Q: Which surface does the binder cover on this target, the oligopeptide-binding protein of an ABC transporter from Actinomycetes?

The target sequence is MTTDDLGHPVDLAAPPRRVVGLVPSLTEALALSCPERVVGATRFCVLPPDLDERAGHPVVRVGGPKDPDLGAILALAPELVVASKEENRREDVEALRAAGAPVWVTDAATVDGALVSMGRLFGRALGLGSPPDWLRRARRAWAGADGPVVSSVVVCIWRDPWMVIGPRTYAADLLRRTGLPLAELPVAGWDRQRYPVVDPGTIRRSDAGLIVLLDAPYPFAPDDGPECFPGRDVRILPERPVVWYGPGMVDARDRIRALLGPRPA

The starting design, an 80-residue minibinder, is EEEEEEEEEEEREEIREELEKTIRDLEKAYNGLKAKGSKATEKEKKKMEKLEKAIYMLRFLLQANLDDDDDEAWSNADLE

Folding the sequences together gives this model.
Amino acid sequence: MTTDDLGHPVDLAAPPRRVVGLVPSLTEALALSCPERVVGATRFCVLPPDLDERAGHPVVRVGGPKDPDLGAILALAPELVVASKEENRREDVEALRAAGAPVWVTDAATVDGALVSMGRLFGRALGLGSPPDWLRRARRAWAGADGPVVSSVVVCIWRDPWMVIGPRTYAADLLRRTGLPLAELPVAGWDRQRYPVVDPGTIRRSDAGLIVLLDAPYPFAPDDGPECFPGRDVRILPERPVVWYGPGMVDARDRIRALLGPRPA
Amino acid sequence: EEEEEEEEEEEREEIREELEKTIRDLEKAYNGLKAKGSKATEKEKKKMEKLEKAIYMLRFLLQANLDDDDDEAWSNADLE
């Protein structure tokens, strides 16, 4: 009996040939591994930009991630729906299952966990005879020793209210292994939170060597965000290499290091 | 113990209210652009998409930050 990352049985008679991706990172992974199987995706699944061409057919858009169009999903007669615990609502997953659609939920909180999760998704759920090329490359990229600590970091993902990446996230583990461990903040329940709300004064006074502003979900930019942290080393990074697990893992560490450049100090 | 739990609940409620206000402000901006329909420029259409994604992600972050029982609910649903 094959189970998804949450231990739910997913009993498939044959490798699924009609798959719906509910989140952007998983849809990207599907499109770069078995694109011909992708029959549906949510509206924000914009990567790769040539998804329909790779699939060899139109990929039907099945609503937004907040409110997926369950009727449209079921009308596609999917043999598997691929979801994320973090990004999809439990109620939508349960409704799909109640209607007879098999749903595989991913859940990864570390780089190694994400590599295992992707191996299970493509090997066990999708029945691929060998791992996708990007997965083999990602395993090699992350097999070596972590680099030395470069700087502690605070990573902001929203402002007003200010929200940061907390320690119980995939992003925190990826950053730590990239030499950018999170600075601990004096926030109640820090160790238990994924995306704590934090007073910006606390961020300004932190011992972190870097303040990182991700360009999503809040669109931080050189003229929007850095002005809140005068005198601090503030960097803007794209979200994908930091928070997406999937094909982007291959070069995530190198991309982050390149974007930070030679350290000024 | 009861006083600490009460203070934590008040803090959670303040955070919830602030985040919900932010969501409402984003929804107002989104709806203003949506009202233009086919008259929206390409730049405005891209802004609508960013707002929709931000509203989705912020509602998700609100749920993930304030719902410590969600992991348990998923686990119980998976017992078969």

A: It covers a surface made mostly of loops. Binder helix 1 lies against the target's W158, P161 and V197. Helix 2 runs from the target's R43 and F44, past K66, E87 and Y195, to a patch around L6, K85 and V93. All structures and outcomes here are computed, and none is backed by a measurement.

Q: What does the edit A77Y do in binder helix 2?

A: The variant ranks level with the starting design, which stays the running best. A77 only grazes the target's E94, and the tyrosine finds no lasting partner, so its ring seems to add nothing.

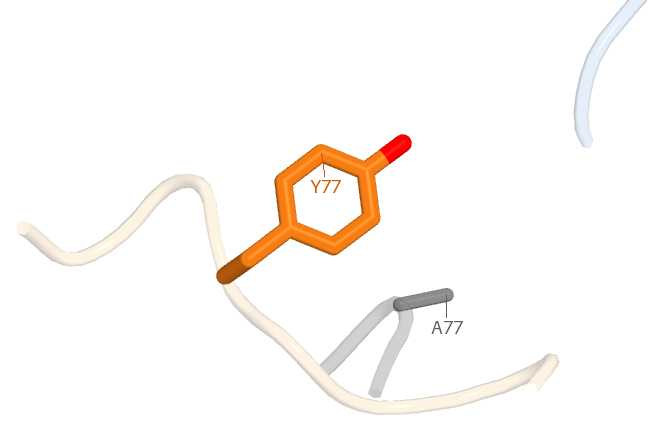
A77Y, with the old binder laid onto the new pose and no target residue near enough to draw; close-ups show the old side chain gray, the new one orange and target residues blue. The close-ups each come from a single predicted structure, whose polar contacts are dashed; the text follows the consensus of the predictions, so the two can differ.

Q: And D78E, next door?

A: The model sees neither gain nor loss, and the edit is left behind. D78 rests against the target's L6 and H8. Glutamate keeps the charge with a longer reach, but its placement is too uncertain to interpret.

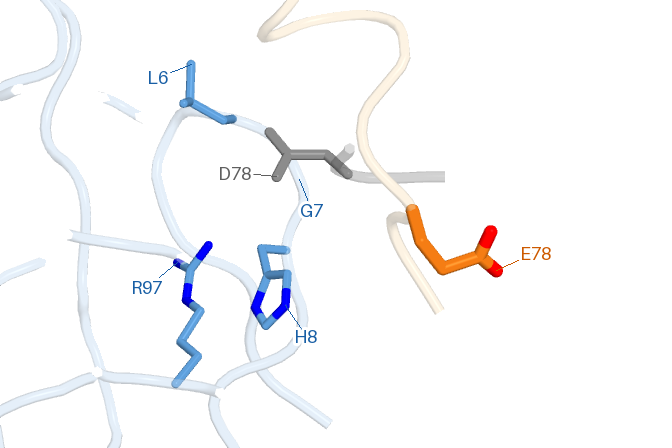
D78E beside the target's L6, G7, H8 and R97.

Q: How does E52W fare, earlier in that helix?

A: It is less likely to bind, by the model, and is dropped. E52 lies against the target's R43 and F44 and forms a salt bridge with R43. The variant has no reliable pose, but losing the acid that pairs with this arginine is a plausible cost.

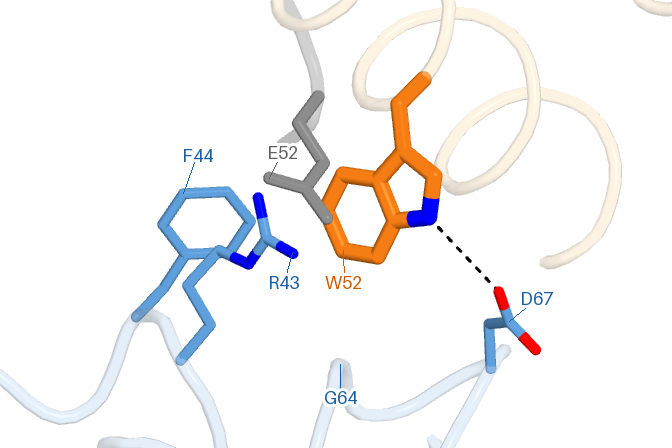
E52W with the target's R43, F44, G64 and D67.

Q: What about L26F, in helix 1?

A: The ranking holds steady, so leucine stays. Both side chains lean on the target's W158, and an aromatic ring appears to serve that contact no better than an aliphatic chain.

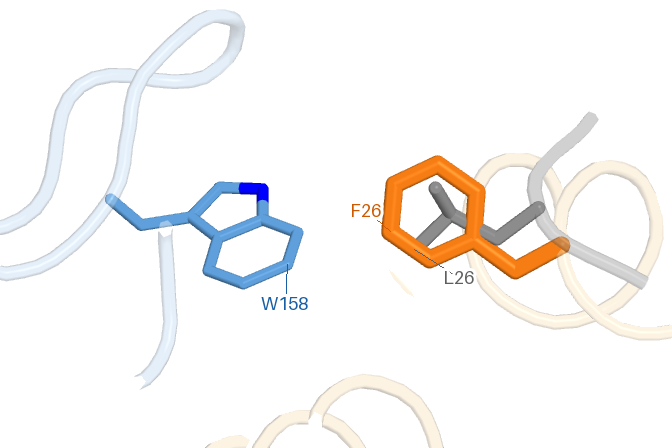
L26F next to the target's W158.

Q: And I15M, in the same helix?

A: It is about as likely to bind, by the model, and is not kept. I15 touches the target's V197, and the flexible methionine reaches P196 as well. Elsewhere, binder E8 gains a salt bridge to the target's R192, while binder K53 loses one to E239 and L26 leaves W158. These shifts may cancel out.

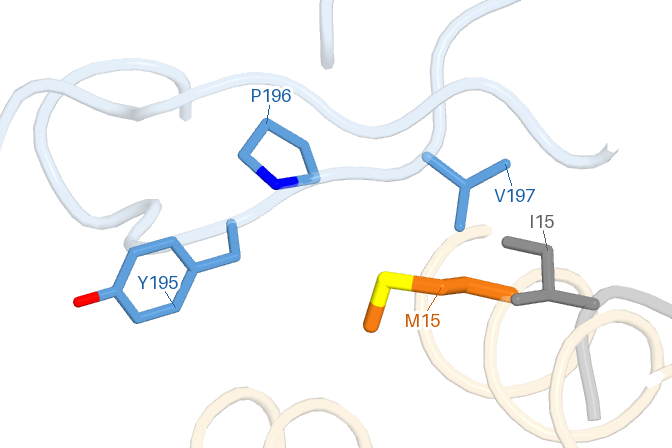
I15M with the target's Y195, P196 and V197.

Q: What happens with K53R, in helix 2?

A: There is no predicted change, and the running best stands. Arginine does what lysine does, lying along the target's F44 and pairing its positive charge with E239.

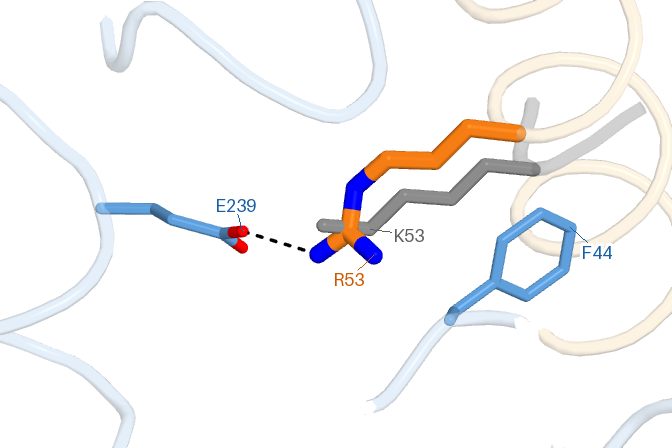
K53R with the target's F44 and E239.

Q: What comes of E52D?

A: This variant ranks higher and becomes the running best. Aspartate keeps the salt bridge to the target's R43 and the contact with F44, and binder Y56 gains a hydrogen bond to the target's E87. Binder L26 and A54 lose touch with W158, however, and the K53 salt bridge goes. Taken with E52W, this suggests that a compact acid suits the spot, perhaps because it holds R43 with less flexibility.

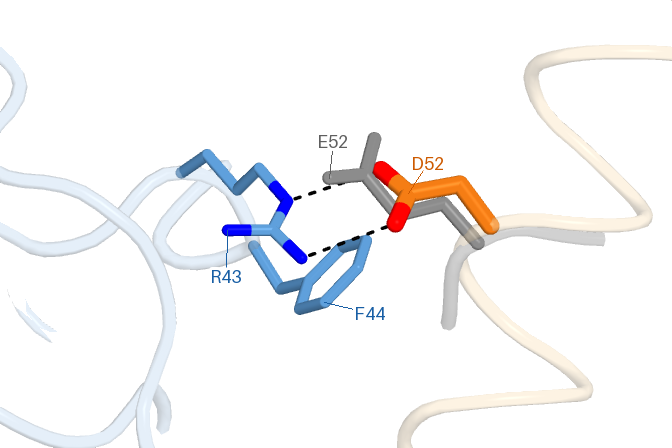
E52D with the target's R43 and F44.

Q: With D52 in place, what does A73P do late in helix 2?

A: It ties with the running best and is set aside. A73 sits against the target's R90, which proline only brushes. Binder D71 loses its salt bridge to K85, while A54 regains W158. Proline often disturbs a helix, but no net penalty shows here.

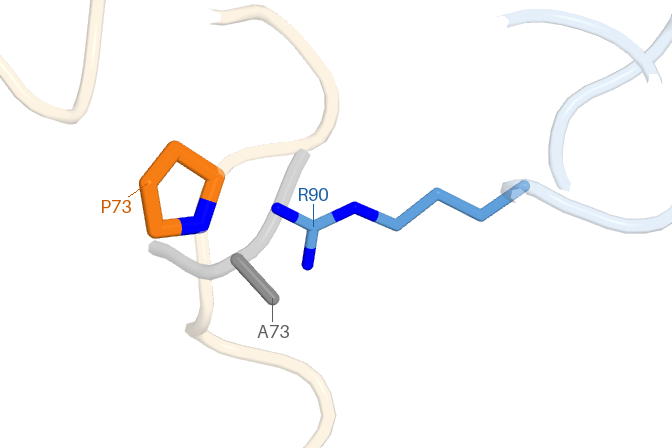
A73P beside the target's R90.

Q: And Q63I, in the middle of that helix?

A: That is a predicted loss, so glutamine stays. Q63 hydrogen-bonds to the target's K66, which an isoleucine side chain cannot do. Losing that polar partner may be the cause, though the new pose is too uncertain to tell.

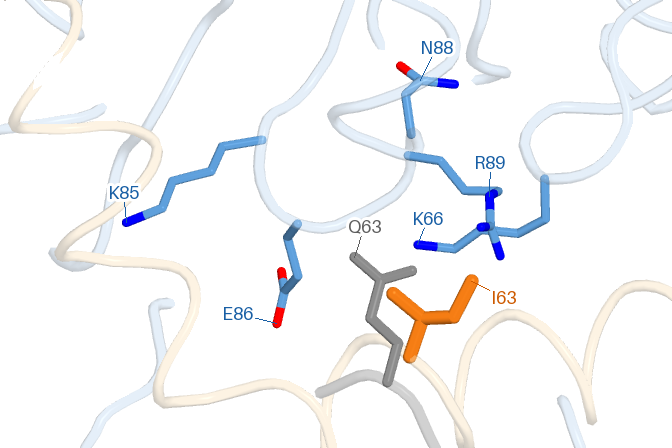
Q63I among the target's K66, K85, E86, N88 and R89.

Q: How does L61Y turn out, close by?

A: It is more likely to bind, by the model, and joins D52 in the running best. L61 nestles against the target's I157, M163 and Y195. Tyrosine keeps I157 and Y195 and trades M163 for P217. Binder T22 and L26 also settle onto W158, and the K53 salt bridge returns. The broad ring probably fills this hydrophobic patch better, and aromatic faces sit well against proline.

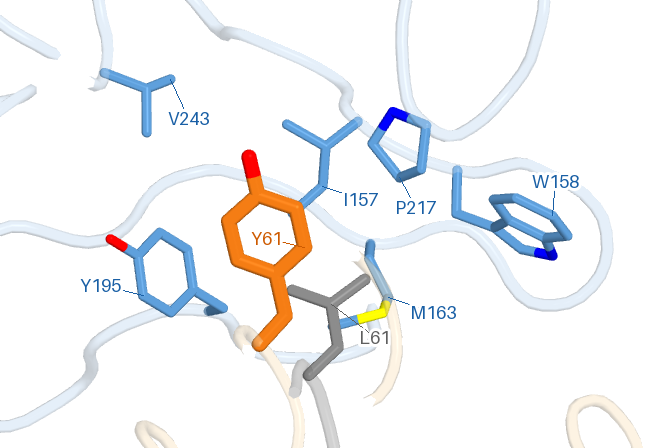
L61Y among the target's I157, W158, M163, Y195, P217 and V243.

Q: What about E8D, early in helix 1?

A: The prediction hardly moves, and the edit is not carried forward. E8 touches the target's A188, which the shorter aspartate scarcely reaches. That peripheral contact seems to matter little.

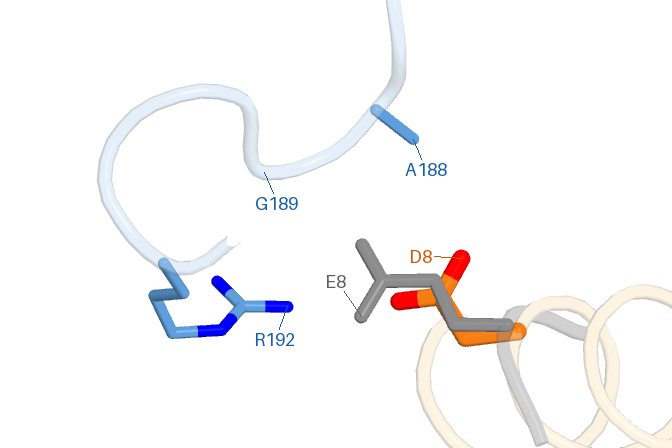
E8D near the target's A188, G189 and R192.

Q: And A64Q, in helix 2?

A: The variant ranks lower and is discarded. A64 sits against the target's Y195. Glutamine keeps that contact and adds a hydrogen bond to the backbone of E86, but in helix 1, E18, L19 and T22 lose the target's P161, M163 and W158, respectively. The larger side chain may nudge the binder enough to cost more than the new bond supplies.

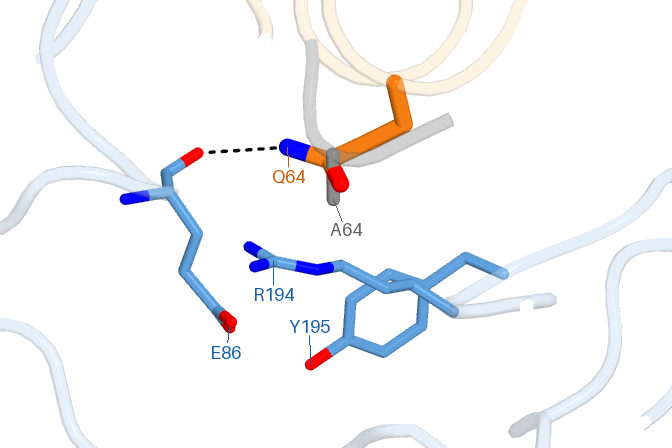
A64Q with the target's E86, R194 and Y195.

Q: What does the charge reversal D71K do, further along?

A: It ranks about the same, so aspartate remains. D71 forms salt bridges with the target's K85, R168 and R194, whereas lysine has no stable partner. Binder D67 also loses its salt bridge to R194. The contacts do not explain why this costs so little.

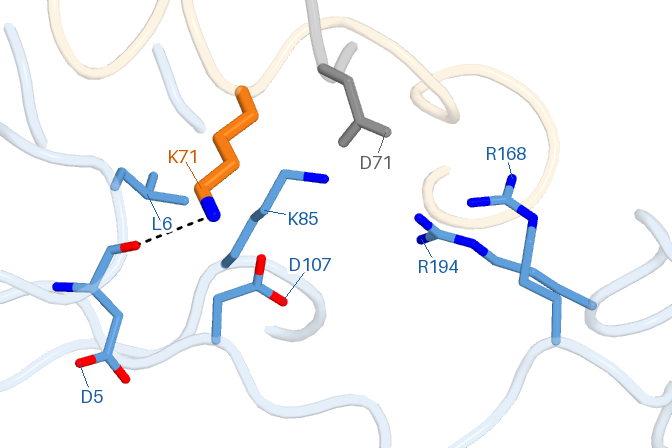
D71K with the target's D5, L6, K85, D107, R168 and R194.

Q: How about K53S?

A: The model rates it even with the running best, which is unchanged. Serine gives up the salt bridge to the target's E239 and only skims F44. Since lysine, arginine and serine fare alike, positive charge here appears dispensable.

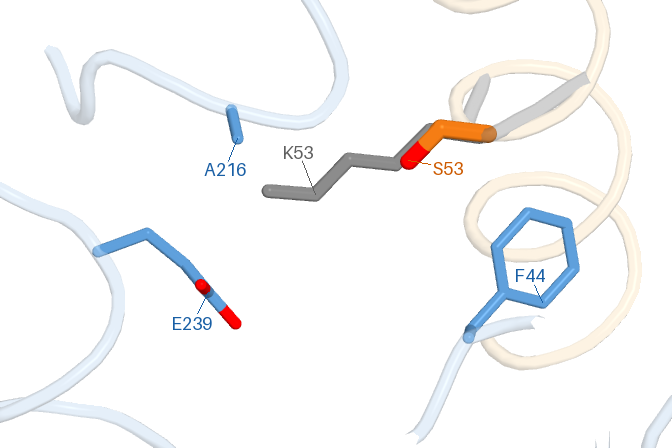
K53S with the target's F44, A216 and E239.

Q: What follows from L19A, in helix 1?

A: A predicted loss follows, and leucine is retained. L19 lies against the target's M163 and V197, while alanine holds on to neither. The pose shifts, and binder I15, E18 and T22 lose V197, P161 and W158, respectively. Although M57 and Y61 pick up contacts, the leucine's bulk seems necessary to seat helix 1.

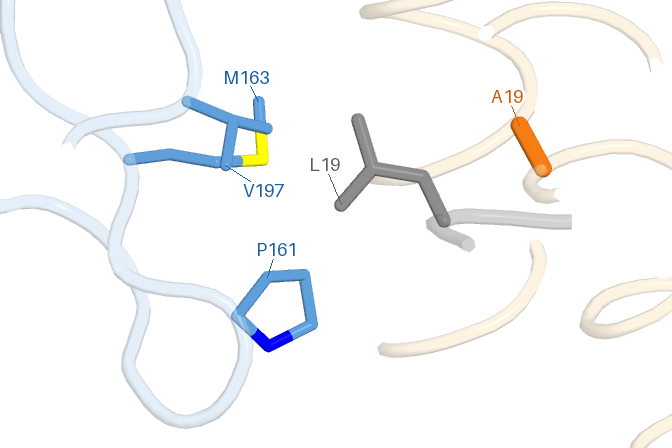
L19A with the target's P161, M163 and V197.

Q: And K53Y, back in helix 2?

A: This edit ranks higher and is added to the running best. Tyrosine keeps the lysine's contact with the target's F44, replaces the salt bridge to E239 with a hydrogen bond, and lies against both E239 and P217. Binder M57 loses its contacts with A216 and E239. The likely advantage is a flat ring with a polar tip, which lysine, arginine and serine all lack.

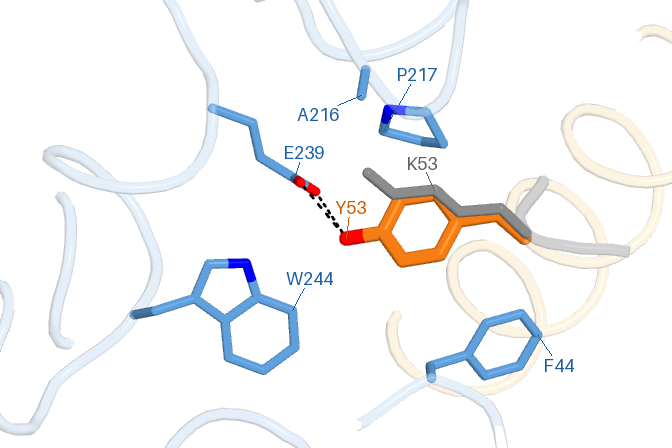
K53Y among the target's F44, A216, P217, E239 and W244.

Q: What does F60V do, in the same helix?

A: It gives a predicted gain and is carried forward. F60 rests on the target's E86 and E87, and valine keeps both while adding K66. Binder A64 exchanges a backbone hydrogen bond to R194 for packing against it, and N65 stops packing against Y195. A small side chain may fit these charged loops more easily, though the contacts alone do not settle the reason.

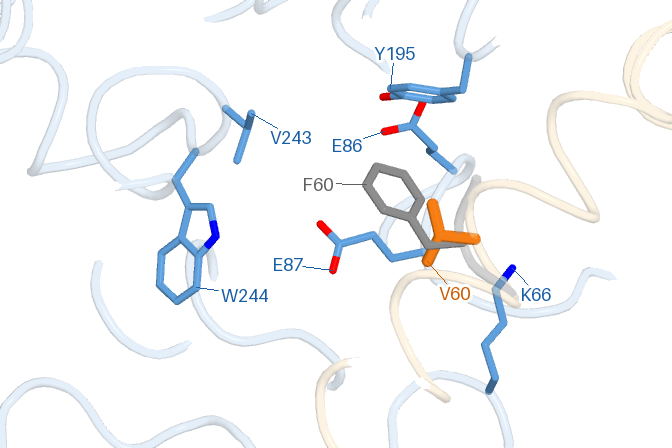
F60V among the target's K66, E86, E87, Y195, V243 and W244.

Q: Which design is best overall?

A: The one combining E52D, K53Y, F60V and L61Y, all in helix 2. It ranks far higher than the start, and its interface is predicted with confidence.

Its sequence is EEEEEEEEEEEREEIREELEKTIRDLEKAYNGLKAKGSKATEKEKKKMEKLDYAIYMLRVYLQANLDDDDDEAWSNADLE

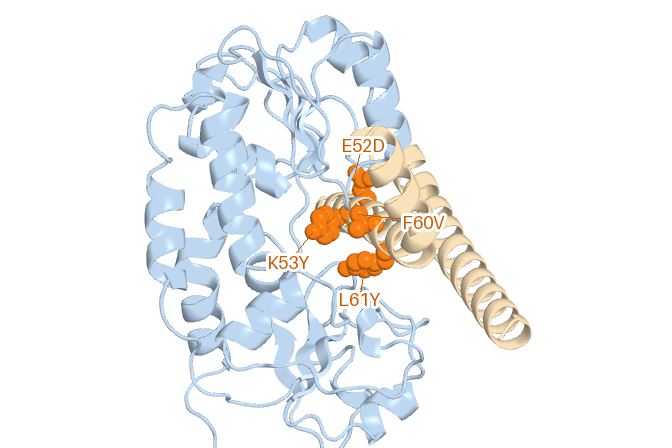
The whole final complex, with the target pale blue, the binder pale orange and side chains that differ from the start as orange spheres.

Q: So what does this target want from a binder?

A: The predictions favor a short acid at binder position 52, facing the target's R43, and tyrosines at 53 and 61, flanking P217 and reaching E239 and Y195, respectively. They prefer valine to phenylalanine at 60, alanine to glutamine at 64, and a polar glutamine at 63 for the target's K66. Helix 1 appears to need hydrophobic bulk at 19, against M163. Binder W74, set among the target's L6, K85, R90, V93 and V105, makes extensive contact, as does Y56 around F44, P65 and E87, but neither is tested by an edit.

The changes to avoid, by the model, are tryptophan at 52, isoleucine at 63, glutamine at 64 and alanine at 19. The edits at 8, 15, 26, 71, 73, 77 and 78 make little difference. Salt bridges alone are a poor guide, since those at binder positions 53 and 71 can go without a predicted loss.